Scientist: The target is putative internal virion protein A, from unclassified Studiervirinae: MVKREFSIVPASIEHLREILTHLSEEDVAECTLSLGEDFRERVIEFHPQIQNMTALVSKSGITFAIGSVQPQNVVWMLTSKYVRNLSKEERRDVFKLMQGHLKSQLAIHGQLYNHVHENTVSHIKFLEAMGAEFGEKDEQGWIPFVLR

The starting minibinder is: MTDKDIVRELFKRNNERVRKVHAEHPGSVDPVARVSYEAFKLNMKLYPIAKKVGYTDDEIYELMTA

Predicted starting complex, target first:
């Protein structure tokens, strides 16, 4: 069986539109809670022309993730629903790529910040695996974190 | 005071608030992560407004990092 190959490349508006079209359910839920029902339009308006965005793509050109480090050292990432179709080996390869990219971004920017909603357990598990340090949950269920 | 001046002042206040919290709480999680995320949310709101009043993408990035 042929395993798909992945890489991290500079993102384009096409990568961003593709991810928003096929966004994972977990990201839809969290983005809706954070930014509201029109979050896709807000993200497009704040597109990557003013900062470096990167995309995780397969060799065939399918976009599986997009992310950025924004001013004030805020890190964010969005994933495709097609991540569910990755094999165990492909998931391992993707995780290693993301981990290496995070280490590179931490070397450039130092510490990175965001928050995660208590209900998005898969995001919390991912952040734990990336070594995130969590703070206290707020009244609306948002848990602040730092990556160092 | 012009619309551009007002927008510039909003970015400046946003940056100063973040720098103050970071300086007062080095290495912390809660106040630092929260203020950084709130500043990012304000940057997202201000971006299209700054474009409307005549700032370029490069100028807005400079305002966000000043």
């Amino acid at each position: 069986m042929v395993k798909r190959e992945f890489s991290i490349v500079p993102a384009s508006i096409e990568h961003l539109r593709e991810i928003l079209t096929h966004l994972s359910e977990e990201d839809v839920a969290e983005c809706t809670l954070s930014l509201g029902e029109d979050f896709r339009e807000r993200v497009i308006e704040f597109h990557p022309q003013i900062q470096n965005m990167t995309a995780l793509v397969s060799k065939s050109g399918i976009t599986f993730a997009i992310g950025s480090v924004q001013p004030q050292n805020v890190v964010w990432m969005l994933t495709s629903k097609y991540v569910r179709n990755l094999s165990k080996e492909e998931r391992r390869d993707v995780f290693k790529l993301m981990q290496g990219h995070l280490k590179s971004q931490l070397a450039i920017h130092g510490q990175l910040y965001n928050h995660v909603h208590e209900n998005t357990v898969s995001h919390i598990k991912f952040l734990e695996a990336m070594g995130a340090e969590f703070g206290e949950k707020d009244e609306q269920g948002w848990i602040p974190f730092v990556l160092r | 005071m012009t619309d551009k001046d007002i927008v510039r002042e909003l970015f400046k206040r946003n940056n100063e608030r973040v720098r103050k919290v970071h300086a007062e709480h080095p290495g912390s999680v809660d106040p630092v992560a929260r203020v950084s995320y709130e500043a990012f949310k304000l940057n997202m709101k201000l971006y299209p407004i700054a474009k409307k009043v005549g700032y370029t993408d490069d100028e807005i990035y400079e305002l966000m990092t000043a």

Colleague: All structures and binding outcomes here are computed, not measured.

Scientist: Do Phe40→Ile and Tyr47→Phe in the binder's second helix cost us any binding?

Colleague: Yes, a large predicted loss. Ile40 keeps target Gln70 and Val74 but loses Phe46 and Trp76, while Phe47 keeps its partners and adds Pro48. The shorter isoleucine may underfill an aromatic patch.

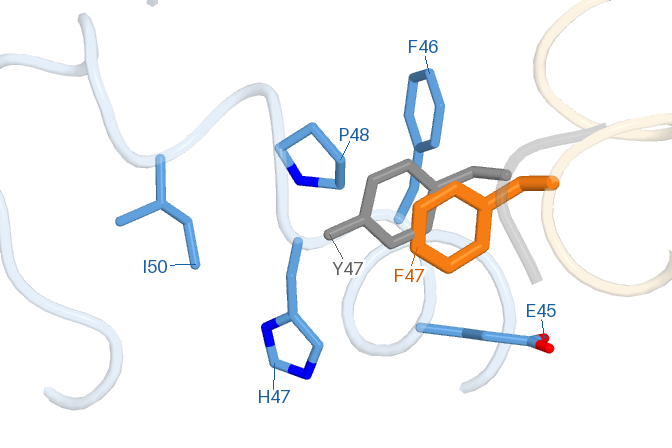
Tyr47→Phe near target Glu45, Phe46 and Pro48, with the old side chain gray, the new orange and target residues blue. Only one of the repeated predictions is pictured each time, with dashes for its possible hydrogen bonds; the text counts only contacts that most of the models share.

Scientist: Assume Gly27→Gln, Ser28→Asp and Asp57→Met are introduced. Is binding predicted to drop?

Colleague: Yes, it's predicted to drop. In the loop, Gln27 preserves a backbone hydrogen bond to target Arg148, and Asp28 makes no steady contact. Met57, in the third helix, reaches target Pro48, but binder Arg34 loses its salt bridge to Asp138.

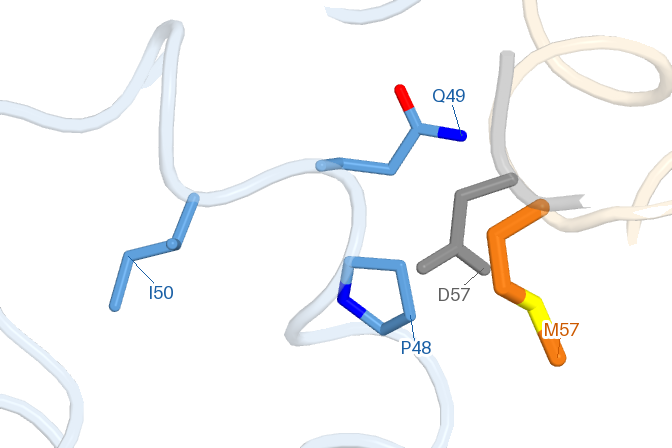
Asp57→Met near target Pro48 and Gln49.

Scientist: What are His22→Val, Phe40→Asp and Met64→Glu likely to do?

Colleague: Likely diminish binding greatly, with no reliable placement on the target. His22, in the first helix, lay against target Tyr113, and Phe40 and Met64 both touched Phe46. Putting charges on that greasy surface may be costly.

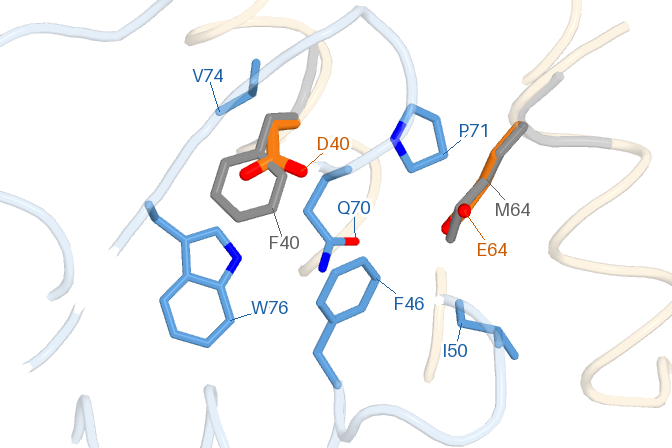
Phe40→Asp and Met64→Glu laid onto the earlier pose, near target Phe46, Pro71 and Trp76.

Scientist: Tell me whether Asp30→Thr and Val32→His improve affinity.

Colleague: Yes, predicted affinity improves, so this becomes the working design. Thr30 retains the hydrogen bond to target Glu136's backbone, removes a negative charge near its side chain, and packs against Pro144. His32 adds a hydrogen bond to target Tyr113, which valine only leaned on. Either could help.

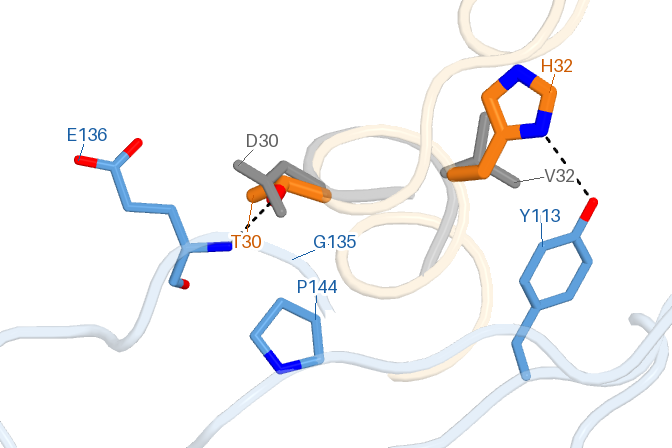
Asp30→Thr and Val32→His near target Tyr113, Glu136 and Pro144.

Scientist: Would His32→Tyr, Asp57→Trp and Ile60→His strengthen the grip?

Colleague: No, the predicted grip weakens sharply, and the binder's position becomes uncertain. His32 was hydrogen-bonded to target Tyr113, while Asp57 and Ile60 contributed little contact. Added bulk may interfere, but the culprit is unclear.

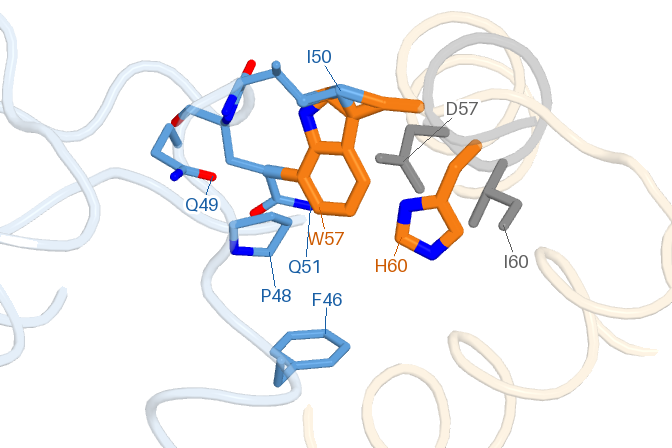
Asp57→Trp and Ile60→His near target Pro48, Gln49 and Gln51.

Scientist: Do Thr30→Ile and Tyr37→Arg cost us anything?

Colleague: Yes, much predicted binding is lost. Ile30, lacking a hydroxyl, gives up the bond to target Glu136 and shifts from Pro144 to Gly135. Tyr37 packed against target Asn114 and His115. Arg37 keeps His115 and hydrogen-bonds to Ser34 and Asn114, apparently without compensating.

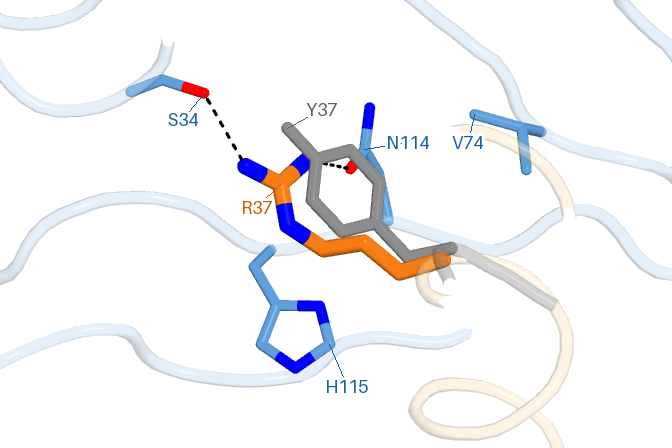
Tyr37→Arg near target Ser34, Asn114 and His115.

Scientist: Suppose we introduce Ala33→Lys and Tyr61→Gln. Does binding drop?

Colleague: Yes, it's predicted to drop steeply, leaving no trustworthy arrangement of the complex. Ala33 sat against target Tyr113 and Pro144, where lysine may be too long. Glutamine also removes the ring that rested on target Pro71.

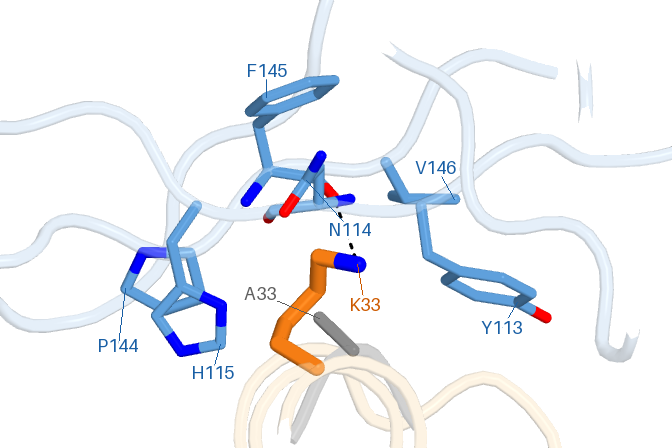
Ala33→Lys near target Tyr113, His115 and Pro144.

Scientist: What's the likely effect of Leu63→Phe and Met64→Gln, in the third helix?

Colleague: Likely enhanced binding, and both carry forward. Position 63 has no steady target contact either way. Gln64 keeps methionine's packing on target Pro71 and its backbone bond to Gln72, and adds a hydrogen bond to Gln49. A neutral amide plausibly suits this polar neighbor, though the mutations aren't separated.

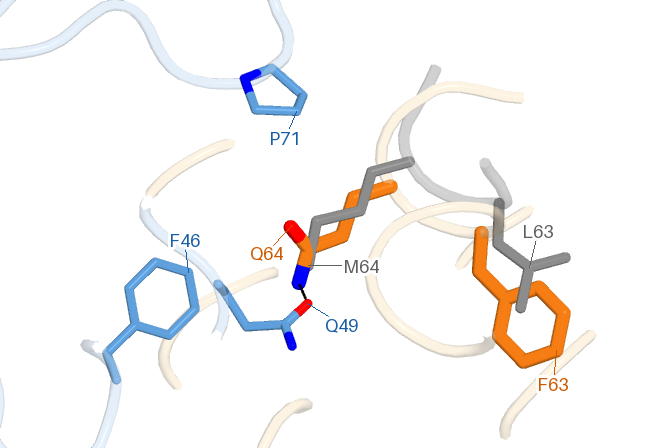
Met64→Gln and Leu63→Phe near target Phe46, Gln49 and Pro71.

Scientist: Do Asp3→Gly and Ser36→Asn improve affinity?

Colleague: No, predicted affinity is about steady, so the working design stays. Position 3 is off the interface. Asn36 does what serine did, hydrogen-bonding to target Gln72's backbone and touching Gln72 and Tyr113.

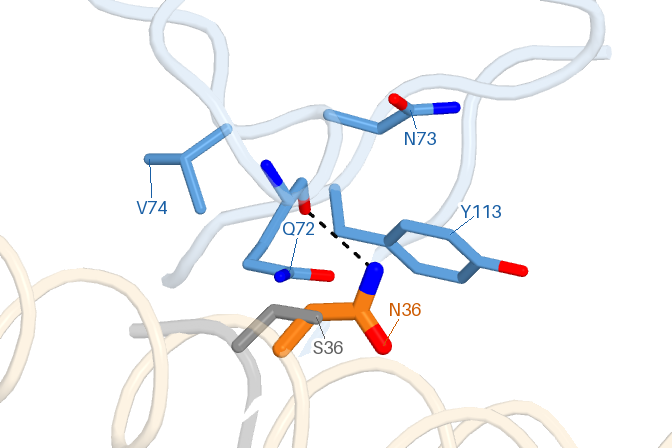
Ser36→Asn near target Gln72 and Tyr113.

Scientist: Would Gly27→Asp and Phe40→Asp tighten the hold?

Colleague: No, it's predicted to weaken. Position 27 loses its faint touch on target Arg148. Asp40 still meets target Gln70 and Val74, but a carboxylate probably suits valine poorly. Binder Gln64 also loses its bond to Gln49.

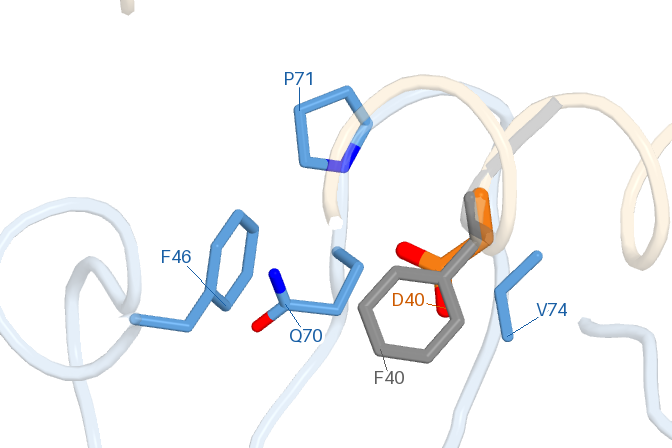
Phe40→Asp near target Gln70 and Val74.

Scientist: Is there a cost to Val18→Ile and Asp57→Asn?

Colleague: Yes, predicted binding falls. Ile18 still touches target Gln72, and Asn57 keeps a backbone bond to Gln49, so their own contacts don't explain it. Elsewhere, binder His22 leaves Tyr113 and binder Tyr37 loses its bond to Ser34.

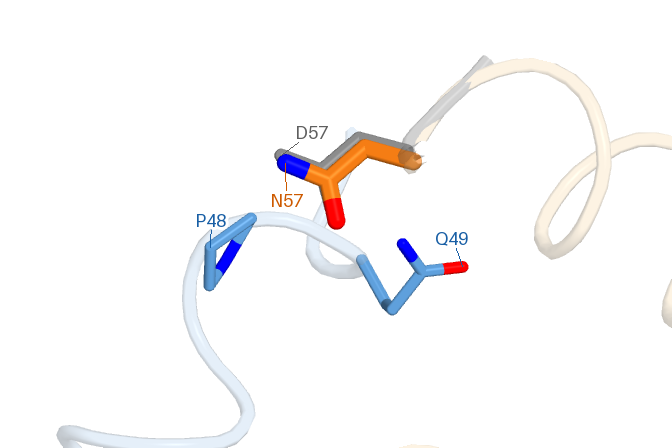
Asp57→Asn near target Pro48 and Gln49.

Scientist: Assume Tyr37→Asp and Tyr61→Glu. Is a drop predicted?

Colleague: Yes, a large one. Asp37 loses target Ser34 and Asn114, keeping only His115. Glu61 stays by target Gln51 but stops packing against Gln49 and Pro71. These acids presumably can't cover the surface the rings did.

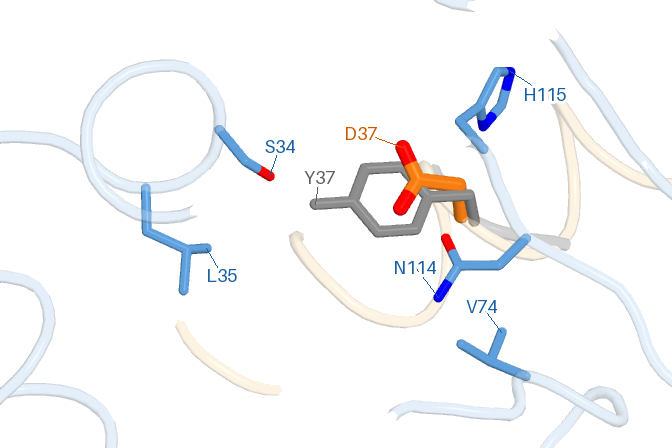
Tyr37→Asp near target Ser34, Asn114 and His115.

Scientist: What are Ala33→Glu, Phe40→Ile and Ile60→Val likely to do?

Colleague: Likely diminish binding substantially. Glu33 adds contact with target Asn114 and a hydrogen bond to His115, Ile40 adds Pro71, and Val60 stays on Gln49. But binder Ser36 comes off Tyr113 and Tyr37 off Asn114, suggesting glutamate crowds its neighbors.

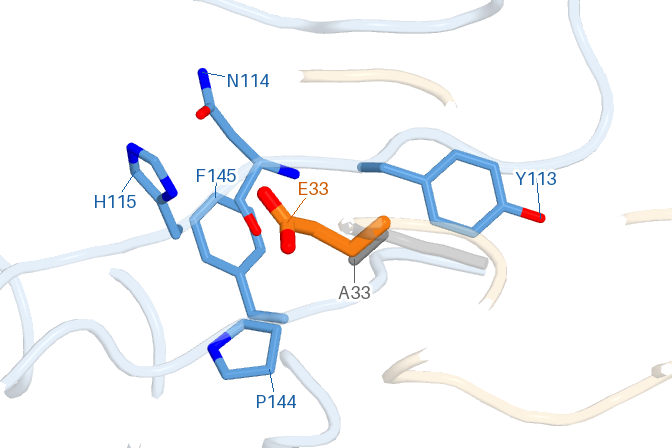
Ala33→Glu near target Tyr113, Asn114 and His115.

Scientist: Tell me whether Arg34→Lys and Tyr37→Arg raise affinity.

Colleague: No, predicted affinity drops. Lys34 loses arginine's hydrogen bond to target Glu136's backbone and only grazes His115, so charge alone seems insufficient. Arg37 keeps target Ser34 and His115 but loses Asn114.

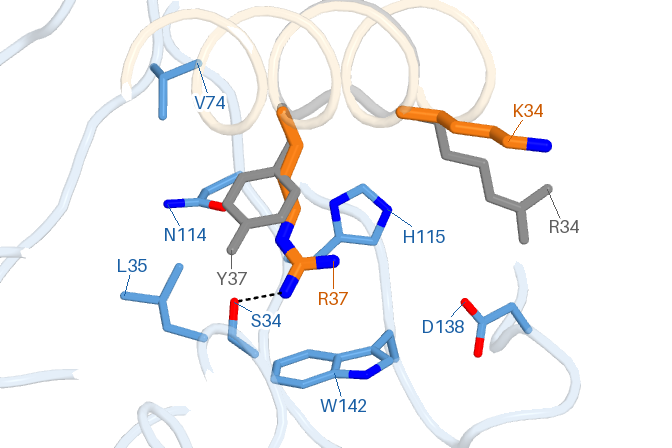
Tyr37→Arg and Arg34→Lys near target Ser34, Asn114, His115 and Asp138.

Scientist: Would Asp3→Gly, Pro31→Ala and Ser36→Asn strengthen the grip?

Colleague: Yes, it's predicted to strengthen, and this becomes the working design. Asn36 again keeps serine's contacts. Since Asp3→Gly and Ser36→Asn were neutral together, Pro31→Ala makes the difference in this background. Position 31 makes no steady target contact, and binder His32 and Tyr37 actually lose hydrogen bonds, so contacts don't explain the gain. Perhaps alanine lets the second helix settle better.

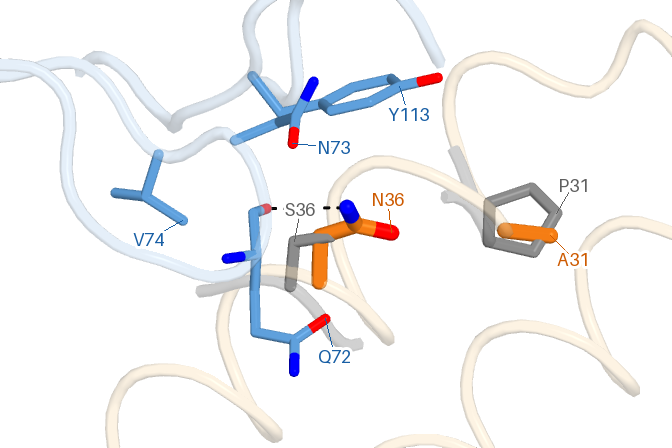
Ser36→Asn and Pro31→Ala, with target Gln72 and Tyr113.

Scientist: Do Val29→Ala, Tyr37→Asn and Tyr61→Glu cost us binding?

Colleague: Yes, heavily, in the prediction. Val29 nestled among target Glu133, Phe134, Gly135, Phe145 and Val146, whereas alanine reaches only Glu133. Asn37 hydrogen-bonds to target His115 but loses Val74 and Asn114, and Glu61 loses Pro71. Each gives up packing.

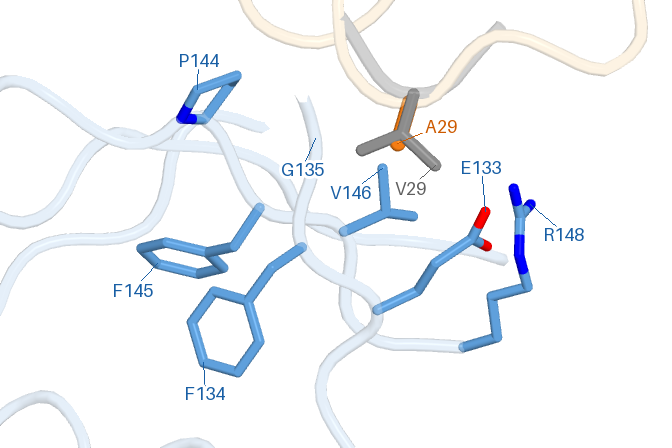
Val29→Ala near target Glu133, Phe134, Phe145 and Val146.

Scientist: Assume Ala33→Trp, Tyr47→His and Gln64→Ile. Is binding predicted to drop?

Colleague: Yes, markedly. Trp33 spreads onto target Val74, Asn114 and His115, possibly displacing binder Tyr37, which leaves His115. His47 loses target Pro48 and only brushes Gln49. Ile64 keeps Pro71 but loses the backbone bond to Gln72.

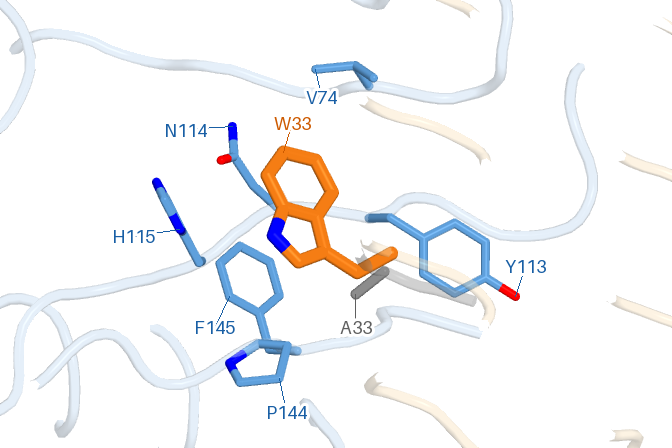
Ala33→Trp near target Val74, Tyr113, His115 and Pro144.

Scientist: Which design comes out best overall?

Colleague: The one carrying Asp3→Gly, Asp30→Thr, Pro31→Ala, Val32→His, Ser36→Asn, Leu63→Phe and Met64→Gln. It has a confidently modelled interface and is predicted to bind far better than the start: MTGKDIVRELFKRNNERVRKVHAEHPGSVTAHARVNYEAFKLNMKLYPIAKKVGYTDDEIYEFQTA

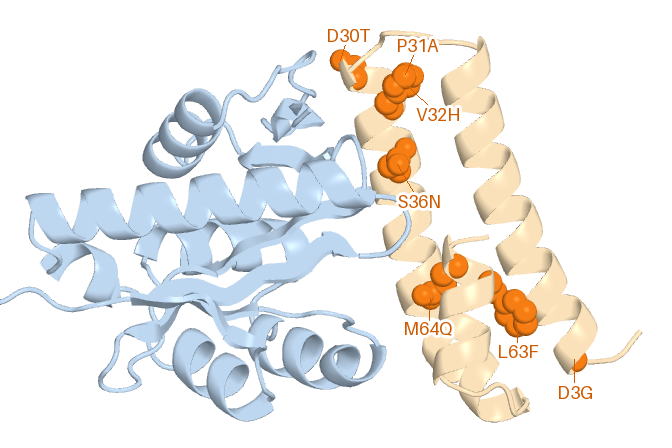
The final complex, with the target pale blue, the binder pale orange and side chains that differ from the start as orange spheres.

Scientist: So what does this target want from a binder?

Colleague: The predictions favor an interface carried by the second helix and supported by the third, though grouped mutations leave most individual preferences as inferences.

On the second helix, they favor valine at 29 against target Phe134, Phe145 and Val146, with Thr30 and Arg34 hydrogen-bonding to Glu136's backbone. Alanine is preferred to proline at 31. His32 and a small Ala33 suit target Tyr113, and serine or asparagine serves at 36 beside Gln72. Aromatic rings are favored at 37, against target Asn114 and His115, and at 40, against Gln70 and Val74. On the third helix, Tyr61 and a neutral Gln64 suit target Pro71.

They disfavor enlarging Ala33, shrinking Val29, and replacing the rings at 37, 40 or 61, especially with charged side chains, even when the replacement brings a new hydrogen bond.